# Mutating a minibinder against maltose O-acetyltransferase

Our target was maltose O-acetyltransferase, with this sequence: MIQPPFFCDYGYNIHAGPGVFMNFNCVILDVCPVYIGAGTMFGPAVQVLTATHPIDAAERARGPEYAKPIRIGRDCWIGGAAIIQPGVTIGDRCIVGAGAVVTKDVPDDTIVVGNPARPLVK

We started from this minibinder: GIEVKKEGDRLEIKVSKEELEKSLEEAHKRVRSIMKEEGFDIEKNRLYLNPDIDEEGDLWVYLQKLPHN

In silico complex, binder last:
Amino acid sequence: MIQPPFFCDYGYNIHAGPGVFMNFNCVILDVCPVYIGAGTMFGPAVQVLTATHPIDAAERARGPEYAKPIRIGRDCWIGGAAIIQPGVTIGDRCIVGAGAVVTKDVPDDTIVVGNPARPLVK
Amino acid sequence: GIEVKKEGDRLEIKVSKEELEKSLEEAHKRVRSIMKEEGFDIEKNRLYLNPDIDEEGDLWVYLQKLPHN
Repeated sequence: MIQPPFFCDYGYNIHAGPGVFMNFNCVILDVCPVYIGAGTMFGPAVQVLTATHPIDAAERARGPEYAKPIRIGRDCWIGGAAIIQPGVTIGDRCIVGAGAVVTKDVPDDTIVVGNPARPLVK
Repeated sequence: GIEVKKEGDRLEIKVSKEELEKSLEEAHKRVRSIMKEEGFDIEKNRLYLNPDIDEEGDLWVYLQKLPHN
């Protein structure tokens, strides 16, 4: 279930399991595959960004676009305005705090918050 | 524990850090069940839904039913 408005590049590279919910204003740049496991829920304005540009200024000026697939596991809770960066794998049953910027893989059963996102310390 | 506050078209669910530490899977199931029991069905309603973790480590799920256009 996706509540509009919603933006993606292609749509056909988004592979969502049953029961996935996305609130309004989500963006998925599916330049390459994006996988979202069953039951995962997005708050509003979540951005799943497979696309990036090279760091080298000369290569960037030529305009190539790079993409790294993103995987998000089942039964995750992705807080509103969270940003998932290219190539990130988020495991199952994770919680991503609202506004978090996920730059690195998140293991199963992990809560991450902040920018850059870090595991919540017990 | 889990605390639920409903006020008209608004629903607020708090899941304590302790409850989350017991089982994230059960916490997710419990929140979804509460949403359905309180009439906040994601398949039947246009909803604002925002889950967040506060500084205490508690999960807050804020929901509001939105009017149809």

The structures were computed, not measured, so please take every effect on binding as a prediction.

## K17A/L49H

Let's begin with K17, in the binder's first helix, which lay against target K122, and L49, in its third strand, which touched target F21 and made a backbone hydrogen bond to N23.

Following K17A/L49H, the complex was predicted to be less stable, and the starting design remained the parent. The candidate could not be placed reliably on the target. A polar histidine may have suited the aromatic F21 poorly, though shortening the lysine could also have contributed.

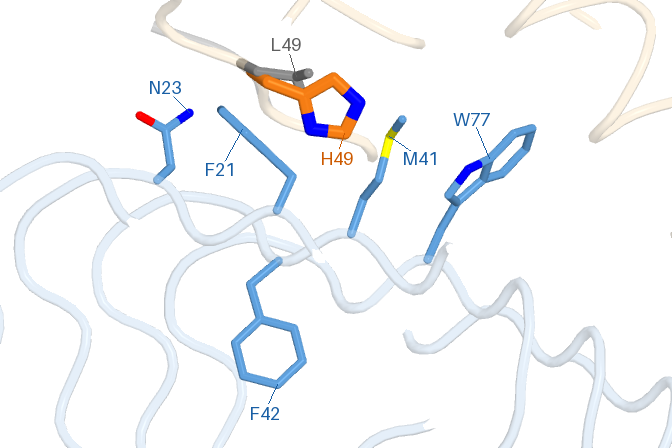
L49H beside target F21, N23, M41 and W77, with the old side chain gray, the new one orange and target residues blue. Throughout, dashed lines are the polar contacts of just the one model drawn; the text counts only contacts that most of the models share.

## L49F/N50Y

Next, L49 changed along with its neighbor N50, which touched target P44 and hydrogen-bonded to the backbone of G80.

As a result of L49F/N50Y, predicted affinity was neither clearly gained nor lost, so we kept the parent. The phenylalanine preserved leucine's contacts and also reached target M41, F42 and W77. The tyrosine lay against P44, G80 and A98 but gave up the hydrogen bond. Perhaps a gain and a loss canceled.

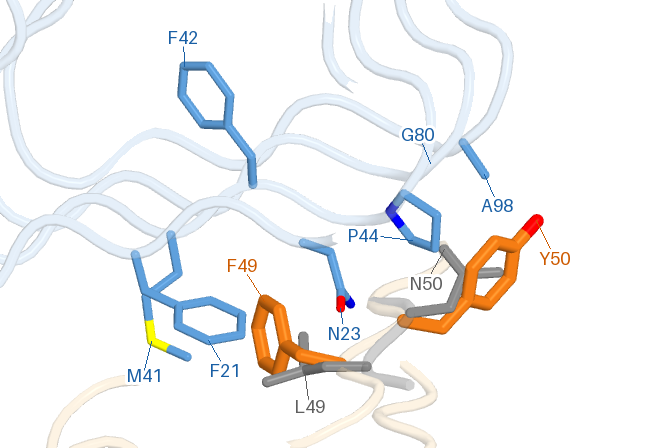
L49F/N50Y among target F21, M41, F42, P44, G80 and A98.

## R32M/L49D

R32, in the binder's second helix, formed a salt bridge with target D75, hydrogen-bonded to the G39 backbone and touched M41. It was mutated together with L49, the leucine against target F21.

R32M/L49D was compared with the parent, and its predicted binding was judged far worse. No dependable pose emerged. Burying a carboxylate among nonpolar residues is costly, which offers one explanation, but the salt bridge had gone too.

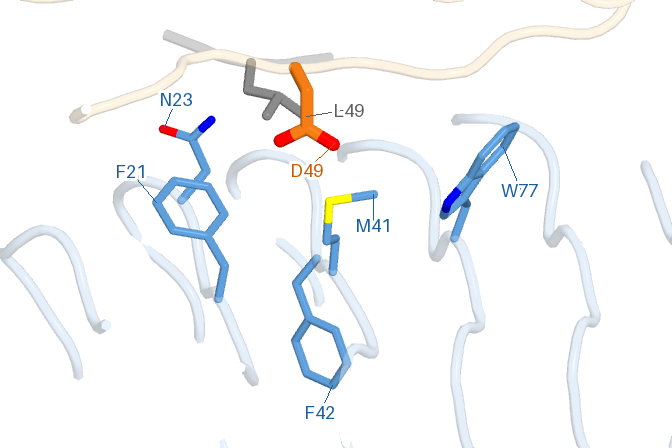
L49D with target F21, N23, M41, F42 and W77.

## H28K/R32M

Here R32M was paired with a mutation one helical turn away. Binder H28 had touched target D75, W77 and R93 and hydrogen-bonded to the D75 backbone.

Taken as a pair, H28K/R32M appeared binding-neutral in the model, and the parent stayed. The lysine kept the hydrogen bond and lay along target W77 and I95, while the methionine touched M41 and W77. So the salt bridge was dispensable in this setting, which points toward L49D as the previous candidate's problem.

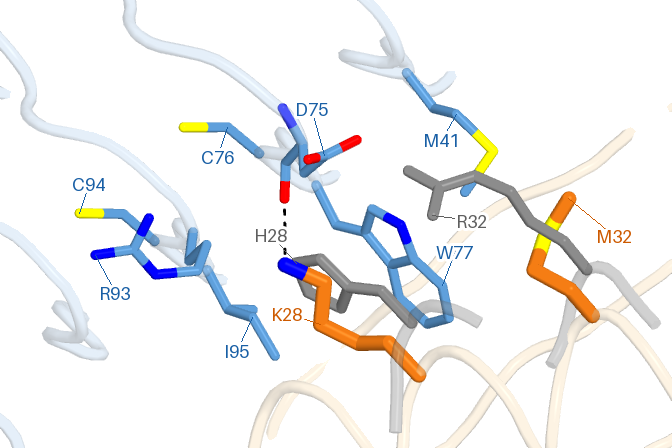
H28K/R32M near target M41, D75, W77, R93 and I95.

## R46S/L49E

Binder R46, in the loop before the third strand, hydrogen-bonded to the backbone of target P4. L49 again started out against target F21.

Adding R46S/L49E was expected to make binding far weaker, and neither mutation was kept. The model found no convincing placement. Glutamate's extra reach apparently did not make an acid acceptable here, although the loop mutation may have shared the blame.

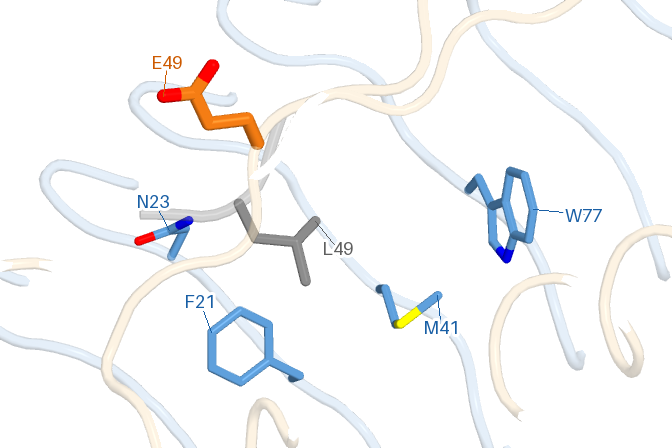
L49E with target F21, N23, M41 and W77.

## K17I/L49A

Now we return to binder K17 and L49, the partners of target K122 and F21, this time with nonpolar replacements.

Following K17I/L49A, the modeled complex was less stable, leaving the parent unchanged. Its pose was again uncertain. Alanine brings no charge to bury, so I would suspect it left too much space unfilled, though we cannot separate that from K17I.

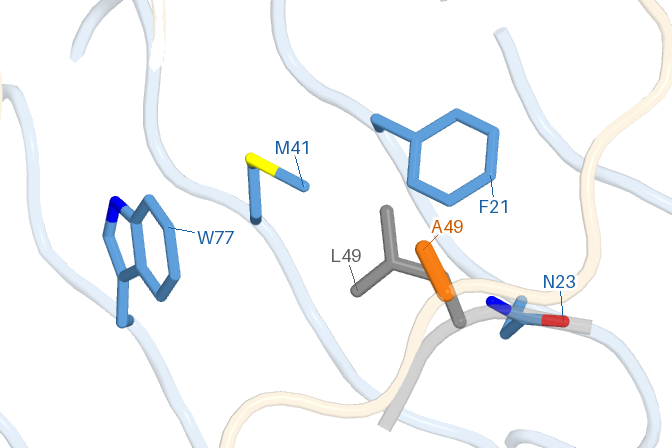
L49A with target F21, N23, M41 and W77.

## L24M/L49Y/L59P

Binder L24, in the second helix, touched target R93, I95, D109 and I111, and L59, in the fourth strand, touched I95. Both changed alongside L49, next to target F21.

As a result of L24M/L49Y/L59P, much predicted affinity was lost, and the candidate, which had no trustworthy pose, was dropped. Proline can disrupt a strand, and tyrosine's hydroxyl might have been buried without a partner. With three mutations, the cause stayed open.

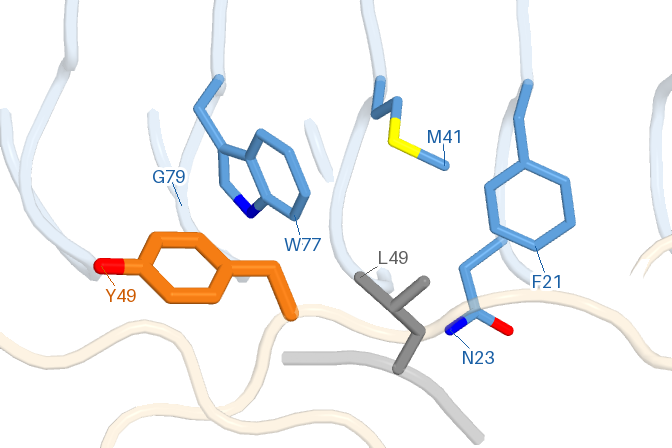
L49Y, with the variant overlaid on the parent's pose, near target F21, M41, W77 and G79.

## L49F/P51V

This candidate combined L49F, at the contact with target F21, with a mutation of binder P51, which sat in the same strand against target W77 and G79.

Set against the parent, L49F/P51V was judged better in predicted binding and became the new parent. The phenylalanine again spanned target F21, M41, F42 and W77 and kept the backbone bond to N23. The valine touched only W77. Plausibly the ring filled a hydrophobic hollow while valine suited the strand better than proline, but neither was tested alone.

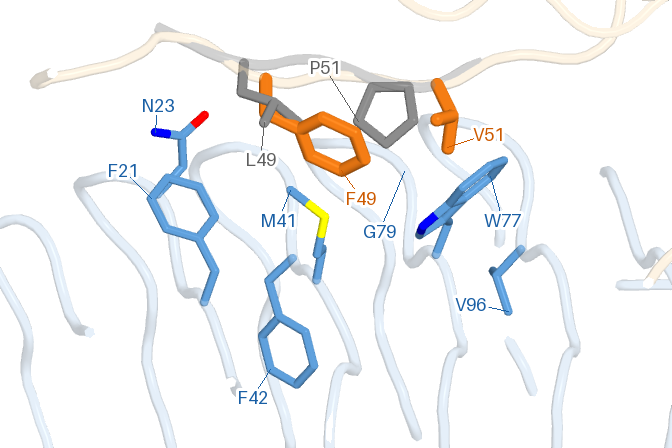
L49F/P51V among target F21, M41, F42, W77, G79 and V96.

## H28M/I42M

In this parent, H28 touched target W77, R93 and I95 and still hydrogen-bonded to the D75 backbone. I42, in a binder loop, touched target F21.

Taken together, H28M/I42M appeared to favor binding in the model, and we carried both forward. Binder M28 lost the hydrogen bond but kept the other contacts, and binder M42 reached target M41 as well as F21. Flexible nonpolar chains may simply have fitted these largely greasy surfaces more closely.

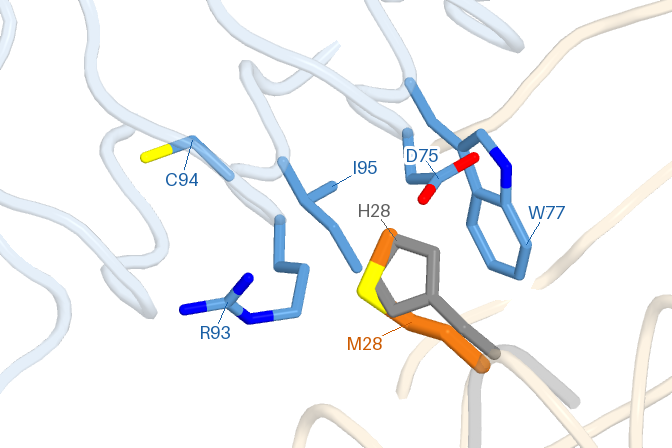
H28M with target D75, W77, R93, C94 and I95.

## M42P/F49L

Binder M42 now lay against target F21 and M41, and binder F49 against target M41, F42 and W77.

Adding M42P/F49L was predicted to make binding far weaker, so the parent stood. The proline touched only target F21. The leucine held M41 and made the N23 backbone bond, but reached neither F42 nor W77. Binder M35 also lost target M41. Two smaller side chains probably left this patch poorly covered.

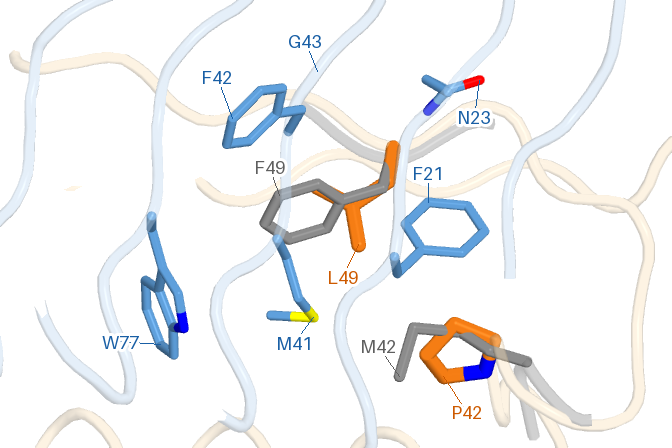
M42P/F49L near target F21, N23, M41, F42 and W77.

## E43Q/L47Q

Let's move toward the start of the target chain. Binder loop residue E43 only grazed target M1, while L47, in the third strand, made a backbone hydrogen bond to Q3.

Following E43Q/L47Q, the complex was computed to be about equally stable, and the mutations were not retained. Q43 hydrogen-bonded to the backbones of target M1 and G19, and Q47 kept the bond to Q3. The added bonds may have offered little over bonding to water.

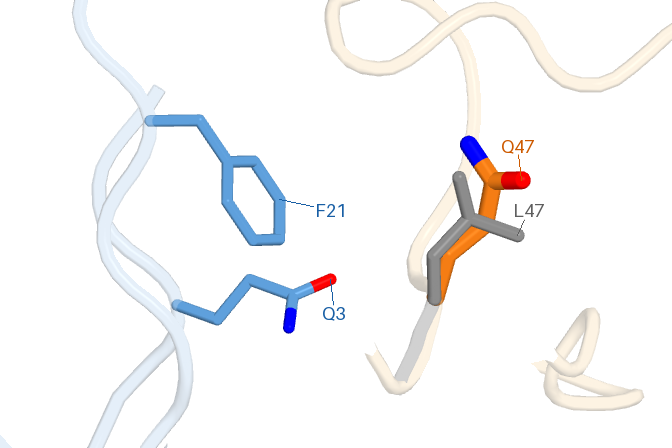
L47Q beside target Q3 and F21.

## R46L/L47V/V61Y

By now binder R46 only brushed target Q3, P4 and F24. L47 had its backbone bond to Q3, and V61, in the fourth strand, touched target W77.

As a result of R46L/L47V/V61Y, predicted affinity was lost, and we stayed with the parent. L46 rested on target Q3, V47 kept the backbone bond, and Y61 still touched W77. Binder M35 lost target M41, but the contacts gave no clear explanation.

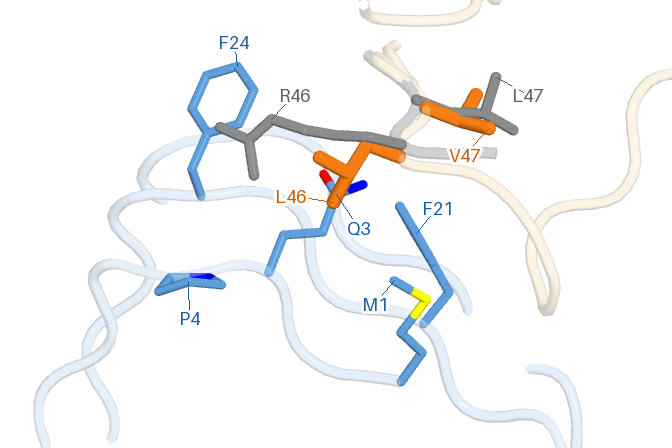
R46L/L47V near target M1, Q3, P4, F21 and F24.

## M28H/R46P/F49L

Here two binder positions reverted: M28, against target W77, R93 and I95, and F49, against target M41, F42 and W77. The loosely engaged R46 became proline.

When M28H/R46P/F49L was compared with the parent, its modeled binding was judged far worse, and it was set aside. The histidine touched the same residues as methionine, and the proline just skimmed target Q3. The leucine touched F21 and M41 but again missed F42 and W77, making the lost ring a likely contributor.

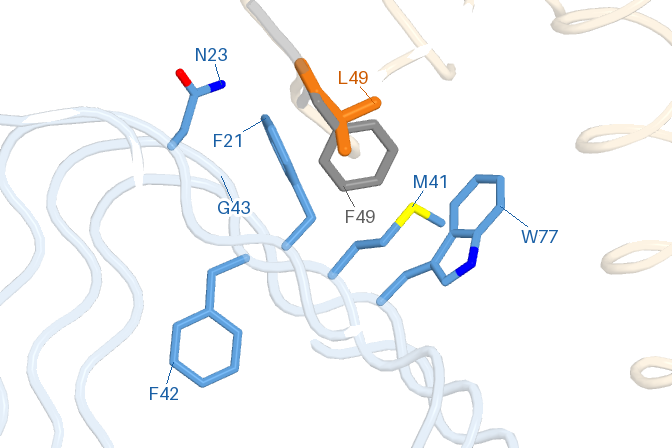
F49L with target F21, N23, M41, F42 and W77.

## F49L/V51A

Both of these binder strand residues touched target W77, with F49 also covering target M41 and F42.

Taken as a pair, F49L/V51A appeared to disfavor binding strongly in the model, and the parent was retained. Alanine still touched W77, but leucine once more fell short of it and of F42. Notice that every reversion to leucine had fared badly, with different companions each time. That suggested the ring mattered, without isolating it.

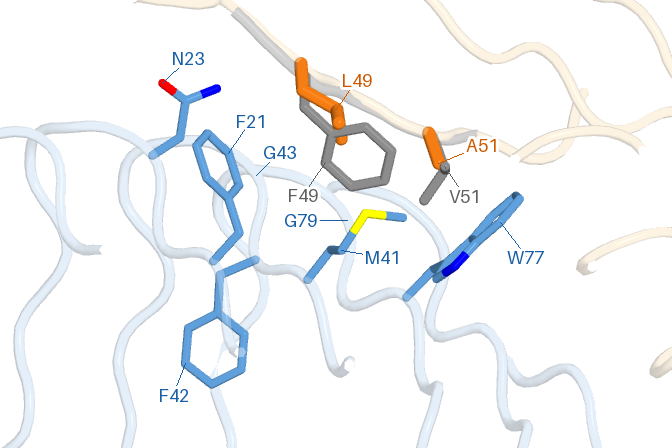
F49L/V51A among target F21, M41, F42, W77 and G79.

## E21I/R46G/L47R

Binder E21, in the first helix, lay against target K122. R46 made only glancing contacts around target Q3, to which L47 was bonded through its backbone.

Adding E21I/R46G/L47R was expected to make binding tighter, and this candidate became the parent. I21 stayed against K122, and binder K17 gained a hydrogen bond to the backbone of target V121. G46 took over the backbone bond to Q3, while R47 hardly touched the target. Glycine's flexibility may have let the loop settle differently, though the credit belongs to the three together.

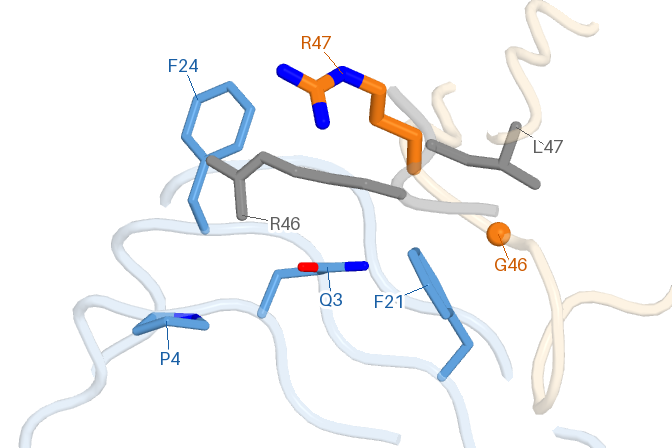
R46G/L47R near target Q3, P4, F21 and F24.

## L20M/M28E

Binder L20, in the first helix, touched target I111, and M28 lay across target W77, R93 and I95.

Following L20M/M28E, the complex was predicted to be less stable, so the parent held. M20 kept I111, while E28 kept W77 and R93 but lost I95. Despite the nearby arginine, a short acidic chain probably suited this spot less well than methionine. L20M could also have played a part.

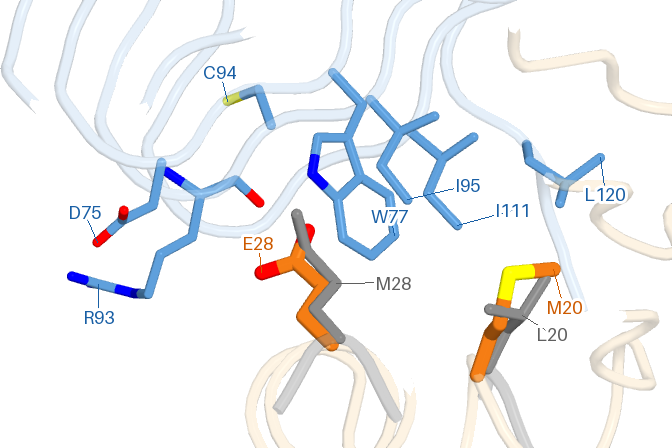
L20M/M28E near target W77, R93, I95, I111 and L120.

## D52V/L59G

Binder D52, in the third strand, touched target A98, and L59, in the fourth, touched target W77 and I95.

As a result of D52V/L59G, predicted affinity fell sharply, and we kept the parent. No reliable pose was found. Glycine removes a hydrophobic side chain and can loosen a strand, which may explain this, although D52V was never tested separately.

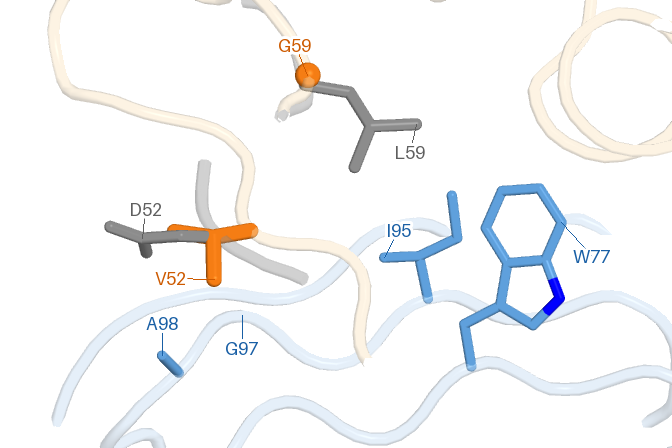
D52V/L59G, with the variant overlaid on the parent's pose, near target W77, I95, G97 and A98.

## The resulting design

The best design carried E21I/H28M/I42M/R46G/L47R/L49F/P51V. Its predicted binding was far better than that of the starting design, and its interface was modeled with confidence.

Here is its sequence: GIEVKKEGDRLEIKVSKEELIKSLEEAMKRVRSIMKEEGFDMEKNGRYFNVDIDEEGDLWVYLQKLPHN

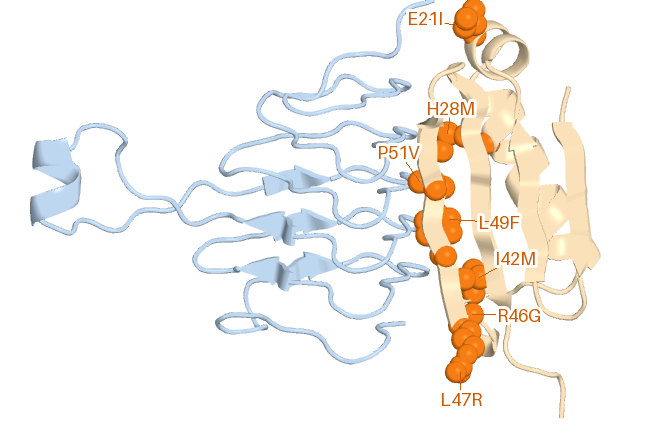
The whole final complex, with the target pale blue, the binder pale orange and side chains that differ from the start as orange spheres.

## What this target wants

Above all, the predictions favored covering the hydrophobic patch of target F21, M41, F42 and W77. Phenylalanine at binder position 49 spanned it, supported by methionine at 42 and valine at 51. Methionine at 28 and leucine at 59 extended that cover from target W77 to I95, while binder L20, L24 and I53 met target I111.

The favored design also made backbone hydrogen bonds from binder G46 to target Q3 and from F49 to N23. It kept the salt bridge between binder R32 and target D75, although one candidate did about as well without it.

The predictions argued against acidic, polar or small residues at binder position 49, glutamate at 28, and proline or glycine at 59. Because mutations always came in groups, these preferences remain inferences, best supported at position 49.